# Mutating a minibinder against the Bkd operon transcriptional regulator

The target is the Bkd operon transcriptional regulator from Gammaproteobacteria.

Target sequence: MQEKLSSIDRKILRLLQHNADLSAAEIAERVELSQSPCWRRINRMQEEGLIERKVALLNHKLLGFSITVFVDIKLSAHGRSNLDEFEKAIVGYPEVLECHTMAGSSDYLLKVIAKDIDSYERFLRDHLLQRPHVQEAHSNIAMSEVKRTTELPLD

Starting binder sequence: MTRAEGLRQLRRDLRALDAIIKAFERWRKAHNSRDKLRASFTVRKGADGSIEPVKAFAEIEFADN

All structures here, and all gains, losses and ties in binding, are computed rather than measured.

1. Leu17Phe changes a residue on the binder's first helix that rests against target Ile141. For this mutant, the predicted strength of binding shrinks. The phenylalanine only grazes Ile141, although binder Ala39 now reaches it. A flat, rigid ring probably fits this spot less well than leucine does.

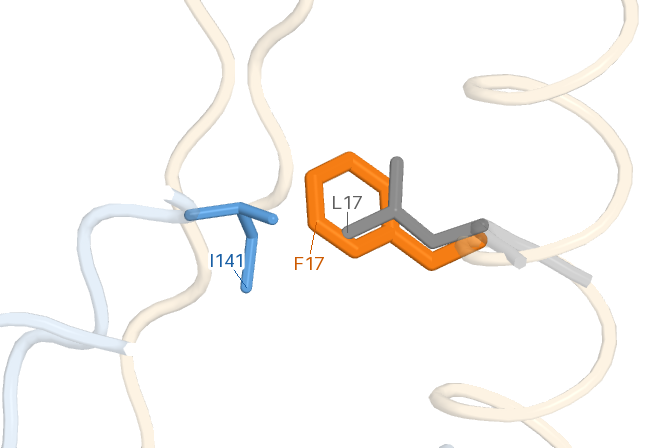
Leu17Phe beside target Ile141, with the old side chain gray, the new one orange and target residues blue. Dashes in these pictures mark polar contacts in a single prediction; only those that persist from model to model count as bonds in the text.

2. Leu10Glu/Arg11Tyr/Glu25Met alters three helix positions. Leu10 touches target Leu124, Arg11 forms a salt bridge with target Glu121, and Glu25 lies against target Met143. The combination appears to impair predicted binding severely. Tyr11 spreads over target Glu121, Leu124, Arg125 and Leu129, and Met25 stays on Met143, but Glu10 finds no stable partner. Putting a charge in place of a hydrophobic contact is a plausible cause, though the three mutations cannot be separated.

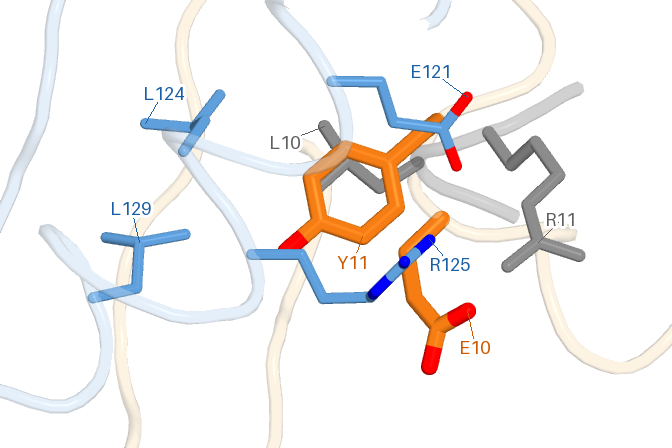
Arg11Tyr and Leu10Glu with target Glu121, Leu124, Arg125 and Leu129.

3. Leu14Phe enlarges a helix residue that sits against target Ile117 and Glu121. Relative to the parent sequence, it makes the modelled interaction weaker. The ring keeps both contacts and adds target Tyr120 and Leu124, while binder Ile21 loses target Met143. The extra bulk may shift the helix, so touching more of the target need not mean fitting it better.

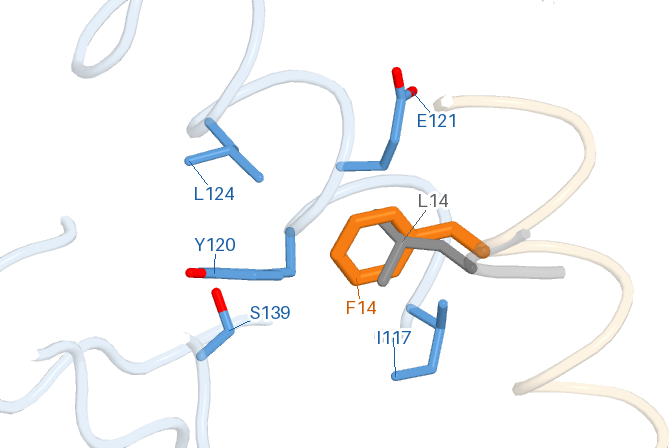
Leu14Phe among target Ile117, Tyr120, Glu121 and Leu124.

4. In Glu25Met/Leu37Val/Ala39Val, the first two residues contact target Met143, and Ala39, on the binder's first strand, makes a backbone hydrogen bond with target Ile141. Introduced together, these mutations impair predicted binding. Those interactions survive, and Val39 adds side-chain contact with Ile141. However, binder Leu17 loses Ile141 and binder Leu14 loses target Ile117, which suggests that the altered strand displaces the helix.

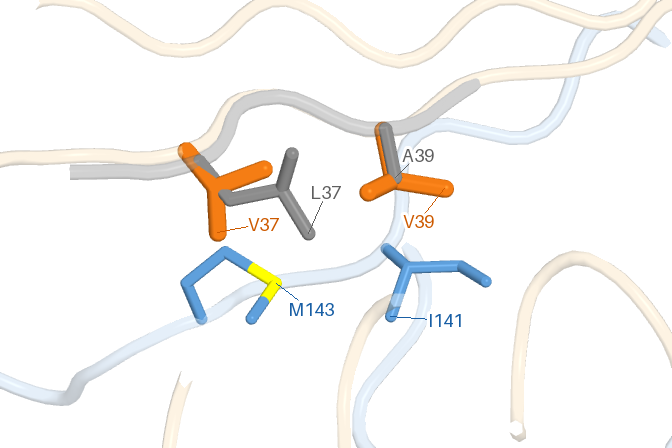
Ala39Val and Leu37Val near target Ile141 and Met143.

5. Lys45Gln lies further along that strand, where lysine hydrogen-bonds to the backbone of target Leu129 and Arg131 and pairs, main chain to main chain, with target Gln135. The mutant is predicted to bind better and becomes the parent sequence. Gln45 keeps the pairing and bonds to the backbone of Arg131 and target Val134, while binder Arg3 picks up the backbone of Leu129. An amide can both donate and accept hydrogen bonds, which probably suits this target loop better than lysine's donor-only amine.

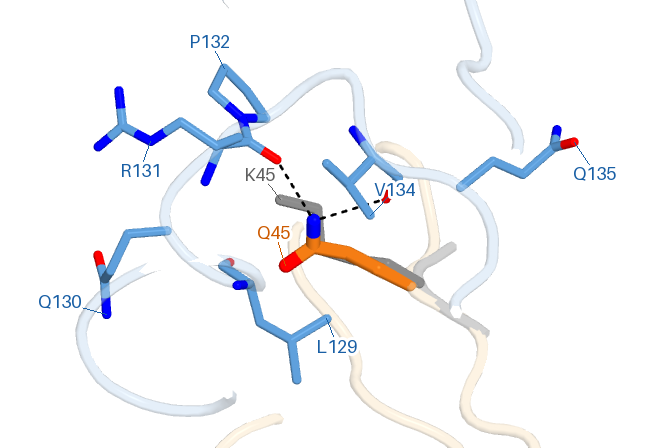
Lys45Gln with the target segment from Leu129 to Gln135.

6. Leu10Val/Arg11Met/Glu25Thr replaces the helix residues touching target Leu124, Glu121 and Met143, respectively. With these mutations, predicted binding suffers. Met11 still lies against Glu121, but Val10 and Thr25 hardly reach their partners. Both are shorter, beta-branched residues that favor a helix less, and methionine lacks a charge to complement Glu121, so any of the three could contribute.

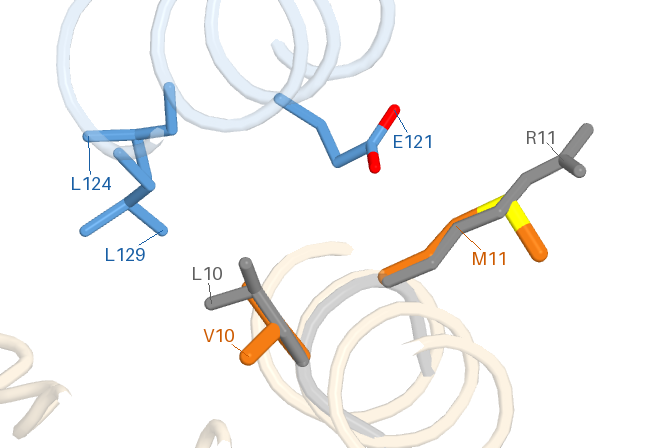
Arg11Met and Leu10Val with target Glu121, Leu124 and Leu129.

7. In Leu14Ile/Asp18Glu/Ala39Val, Leu14 and Asp18 both start against target Ile117, Leu14 also touches target Glu121, and Ala39 pairs with target Ile141. The computed strength of binding falls. Those contacts remain, but Glu18 brings its negative charge close to target Asp118. Val39 again leans on Ile141, which binder Leu17 and Ile21 both lose, and binder Leu10 leaves target Leu124. Charge repulsion and a displaced helix are both possible causes.

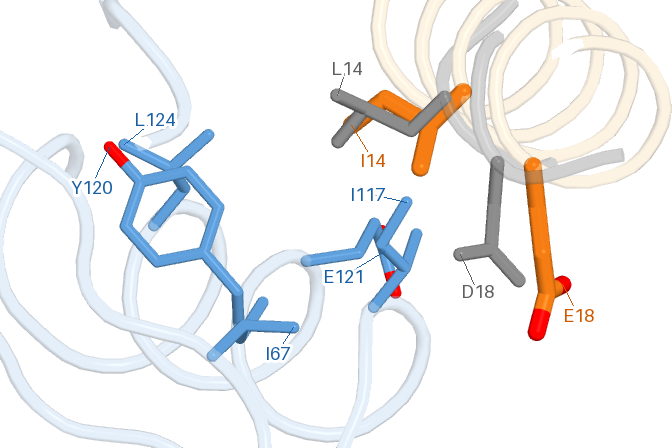
Leu14Ile and Asp18Glu near target Ile117, Tyr120, Glu121 and Leu124.

8. Arg11Asn/Arg15Asn/Gln45Ile changes an arginine resting on target Glu121, another bridging to target Asp118, and the glutamine bonded to the target loop. This set appears to impair modelled binding greatly. Asn11 hydrogen-bonds to Glu121, but Asn15 scarcely reaches Asp118. Ile45 touches target Leu129 and Val134 and keeps its strand pairing, yet its side chain cannot form hydrogen bonds. Several hydrophobic helix contacts also disappear. Losing polar anchors in two places at once probably explains the size of the drop.

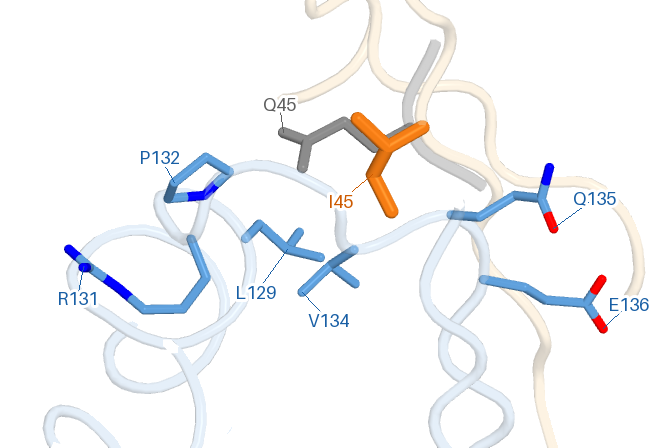
Gln45Ile with target Leu129, Arg131, Val134 and Gln135.

9. Arg15Lys/Asp18Leu/Leu37Tyr involves the salt bridge to target Asp118 and the contacts with target Ile117 and Met143, in that order. Relative to the parent sequence, the predicted interaction is much weaker. Each new residue keeps its predecessor's partner, and binder Arg11 gains a salt bridge to Asp118. The contacts do not explain the loss.

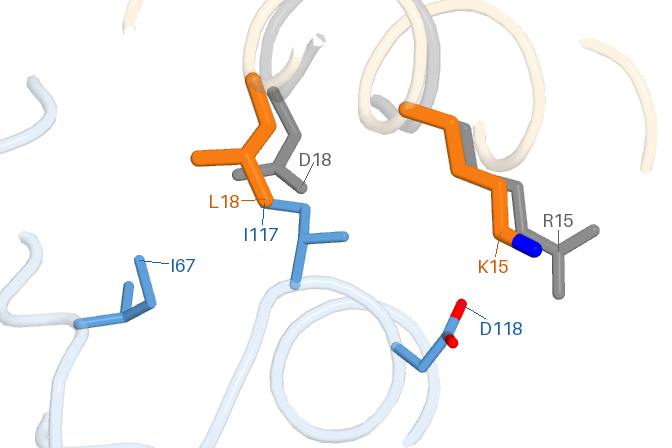
Asp18Leu and Arg15Lys near target Ile117 and Asp118.

10. In Leu14Ser/Leu37Arg/Phe41Tyr, Leu14 touches target Ile117 and Glu121, Leu37 touches target Met143, and Phe41 pairs through its backbone with target Ser139. In this binder, the mutations sharply impair predicted binding. Tyr41 reaches target Tyr120 and Leu124, and Arg37 stays on Met143, but Ser14 gives up Ile117 and binder Leu10 loses Leu124. Replacing two leucines with polar residues probably weakens the hydrophobic center of the interface.

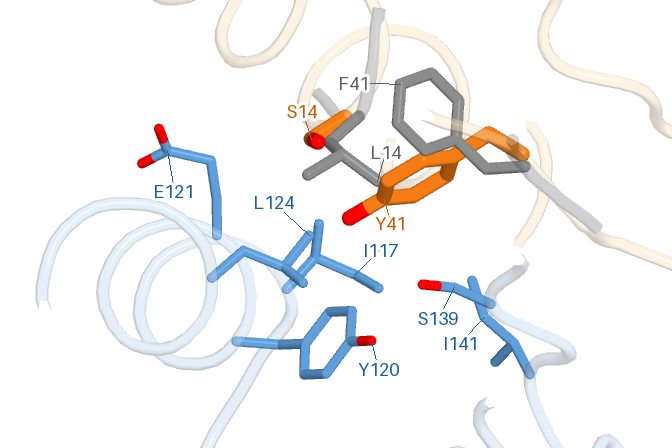
Phe41Tyr and Leu14Ser with target Ile117, Tyr120, Glu121, Leu124 and Ser139.

11. Asp35Ser/Phe41Ile/Ala56Val combines the strand residue paired with target Ser139 and two that make no lasting target contact, Asp35 in a loop and Ala56 on the second strand. The mutant is expected to bind better than the parent sequence and takes its place. Ile41 keeps the pairing, while Ser35 and Val56 stay off the target. Binder Leu14 gains target Tyr120, and target Leu129 now touches binder Gln45 instead of Ile51. Isoleucine and valine both favor strands and may steady the binder's sheet, but no single mutation can be credited.

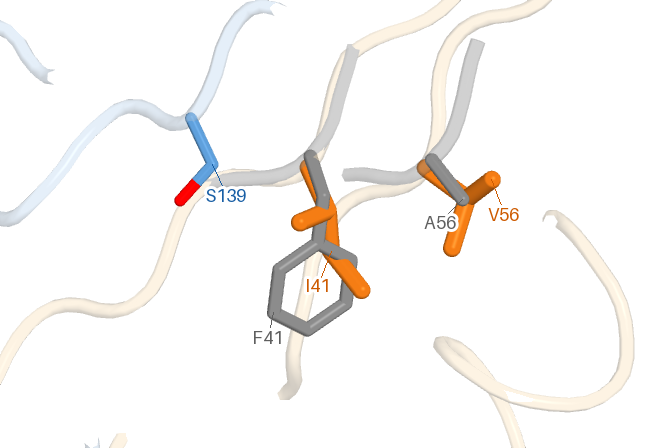
Phe41Ile and Ala56Val, with target Ser139.

12. Arg15Asn/Ile21Phe/Ile41His changes the residue bridging to target Asp118, the one touching target Ile141 and Met143, and the one paired with target Ser139. Here predicted binding suffers. His41 keeps the pairing, but Asn15 loses the salt bridge and Phe21 holds only Met143. Binder Leu14 and Leu17 also shed hydrophobic contacts, so both the missing charge and a looser helix may matter.

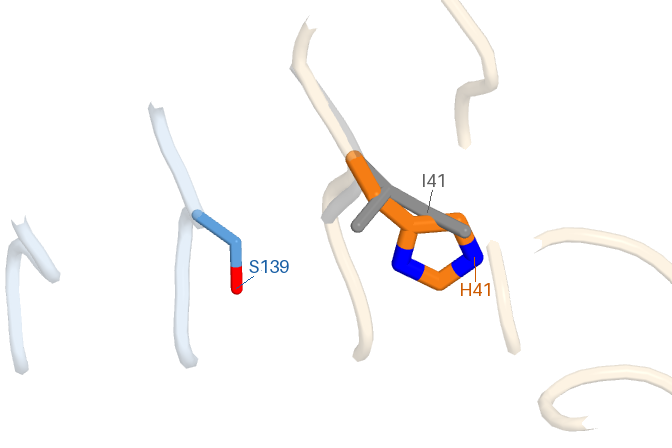
Ile41His beside target Ser139.

13. Ala39Pro changes the small strand residue whose backbone bonds to target Ile141. The predicted strength of binding is about the same, and the parent sequence is kept. Pro39 retains the hydrogen bond, presumably through its carbonyl since proline has no amide hydrogen, and touches target Met143. The compact ring seems to fit without disturbing its neighbors.

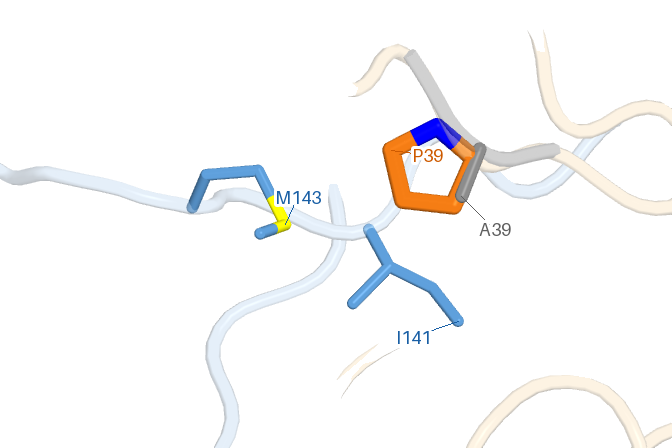
Ala39Pro with target Ile141 and Met143.

14. Glu61Ile is on the binder's second strand, where the glutamate has no regular contact with the target. It appears to have essentially no effect on computed binding and is not carried forward. The isoleucine also stays clear of the target, which likely explains why the change in charge matters so little.

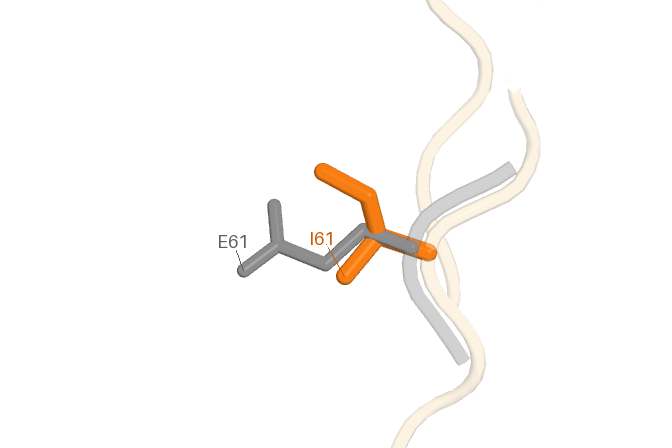
Glu61Ile, with no target residue close enough to draw.

15. Ala39Arg puts a long, charged side chain at the position paired with target Ile141. Relative to the parent sequence, it makes the predicted interaction weaker. Arg39 keeps the backbone bond and lies across Ile141 and target Met143, but binder Ile21, Glu25 and Leu37 all lose Met143. Unlike proline, arginine apparently crowds out the residues that normally surround that methionine.

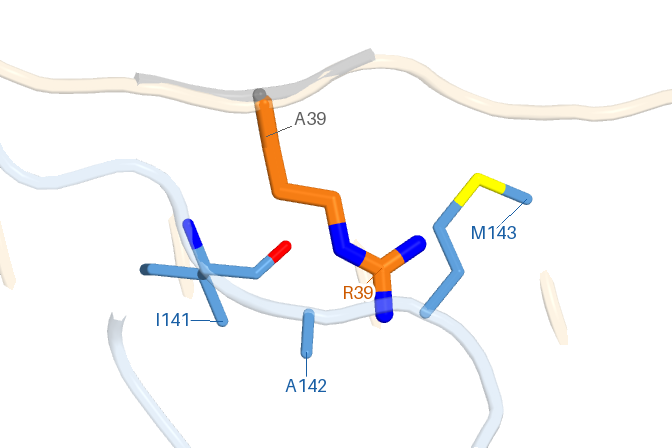
Ala39Arg against target Ile141, Ala142 and Met143.

16. Arg12Ala shortens a helix residue with no consistent target contact. In this binder it has no appreciable effect on predicted binding, and the parent sequence stays. Ala12 makes no contact either. Position 12 presumably faces away from the target, unlike the neighboring Arg11.

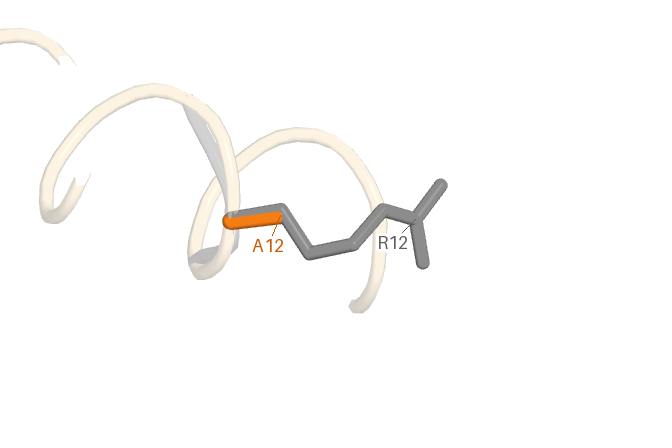
Arg12Ala, with no target residue near enough to show.

17. In Arg3Ala/Ala39Lys/Ser40Thr, Arg3 hydrogen-bonds to the backbone of target Leu129, Ala39 pairs with target Ile141, and Ser40 brushes target His138, Ser139 and Asn140. The mutant is predicted to bind far worse. It cannot be placed reliably on the target, so there are no new contacts to interpret. Lysine might crowd position 39 as arginine seems to, and alanine cannot make Arg3's side-chain bond, but both explanations are conjecture.

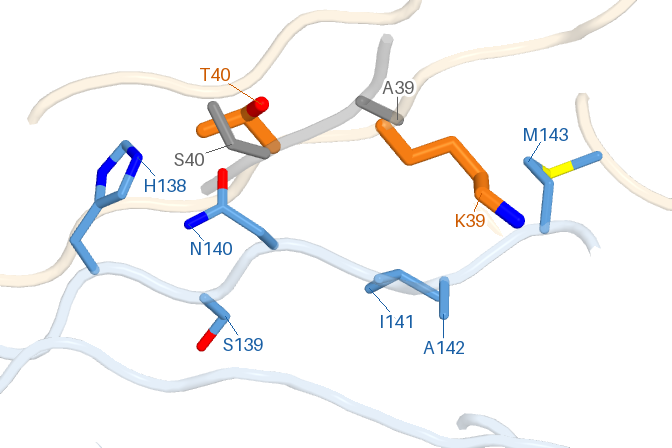
Ala39Lys and Ser40Thr with target residues His138 to Met143.

18. Leu17Lys replaces the helix leucine lying against target Ile141. With this mutation, predicted binding suffers badly. Lys17 still touches Ile141 and hydrogen-bonds to the backbone of target Ser139, but binder Ala39 loses its backbone bond to Ile141. Binder Leu10 and Ile21 also lose target Leu124 and Met143, respectively. A charged amine in this hydrophobic spot probably disrupts the strand pairing beside it.

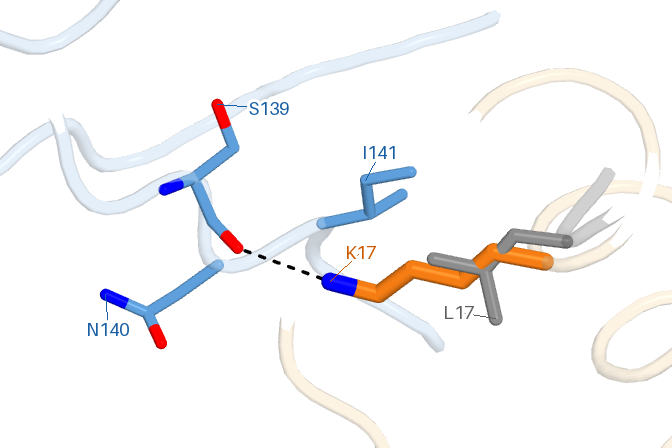
Leu17Lys near target Ser139, Asn140 and Ile141.

The best design is mutant 11, which carries Asp35Ser/Phe41Ile/Lys45Gln/Ala56Val relative to the start. It is predicted to bind far better than the starting binder, and its interface is modelled with confidence.

Final sequence: MTRAEGLRQLRRDLRALDAIIKAFERWRKAHNSRSKLRASITVRQGADGSIEPVKVFAEIEFADN

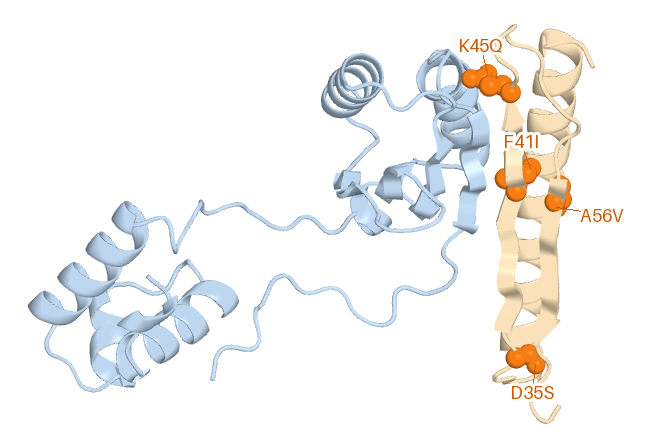
The final complex, with the target pale blue, the binder pale orange and side chains that differ from the start as orange spheres.

For this target, the predictions favor a binder strand that pairs through positions 39, 41, 43 and 45 with target Ile141, Ser139, Ala137 and Gln135. Position 39 does best with a compact residue, alanine or proline. Glutamine at 45, bonding to the target loop's backbone, is the only individually demonstrated gain. Isoleucine at 41 is favored in the company of Ser35 and Val56.

Alongside the strand, the predictions favor aliphatic side chains: leucines at 10, 14 and 17 against target Leu124, Ile117 and Ile141, with Ile21 and Leu37 around target Met143. Arginines at 11, 15 and 44 complement target Glu121, Asp118 and Glu136, although the evidence for 11 and 15 comes from combined mutations and 44 is untested. Positions 12 and 61 tolerate the changes tried. The modelled results argue against phenylalanine at 14 or 17, lysine at 17 and a long basic side chain at 39, all of which reach the target while contacts elsewhere are lost.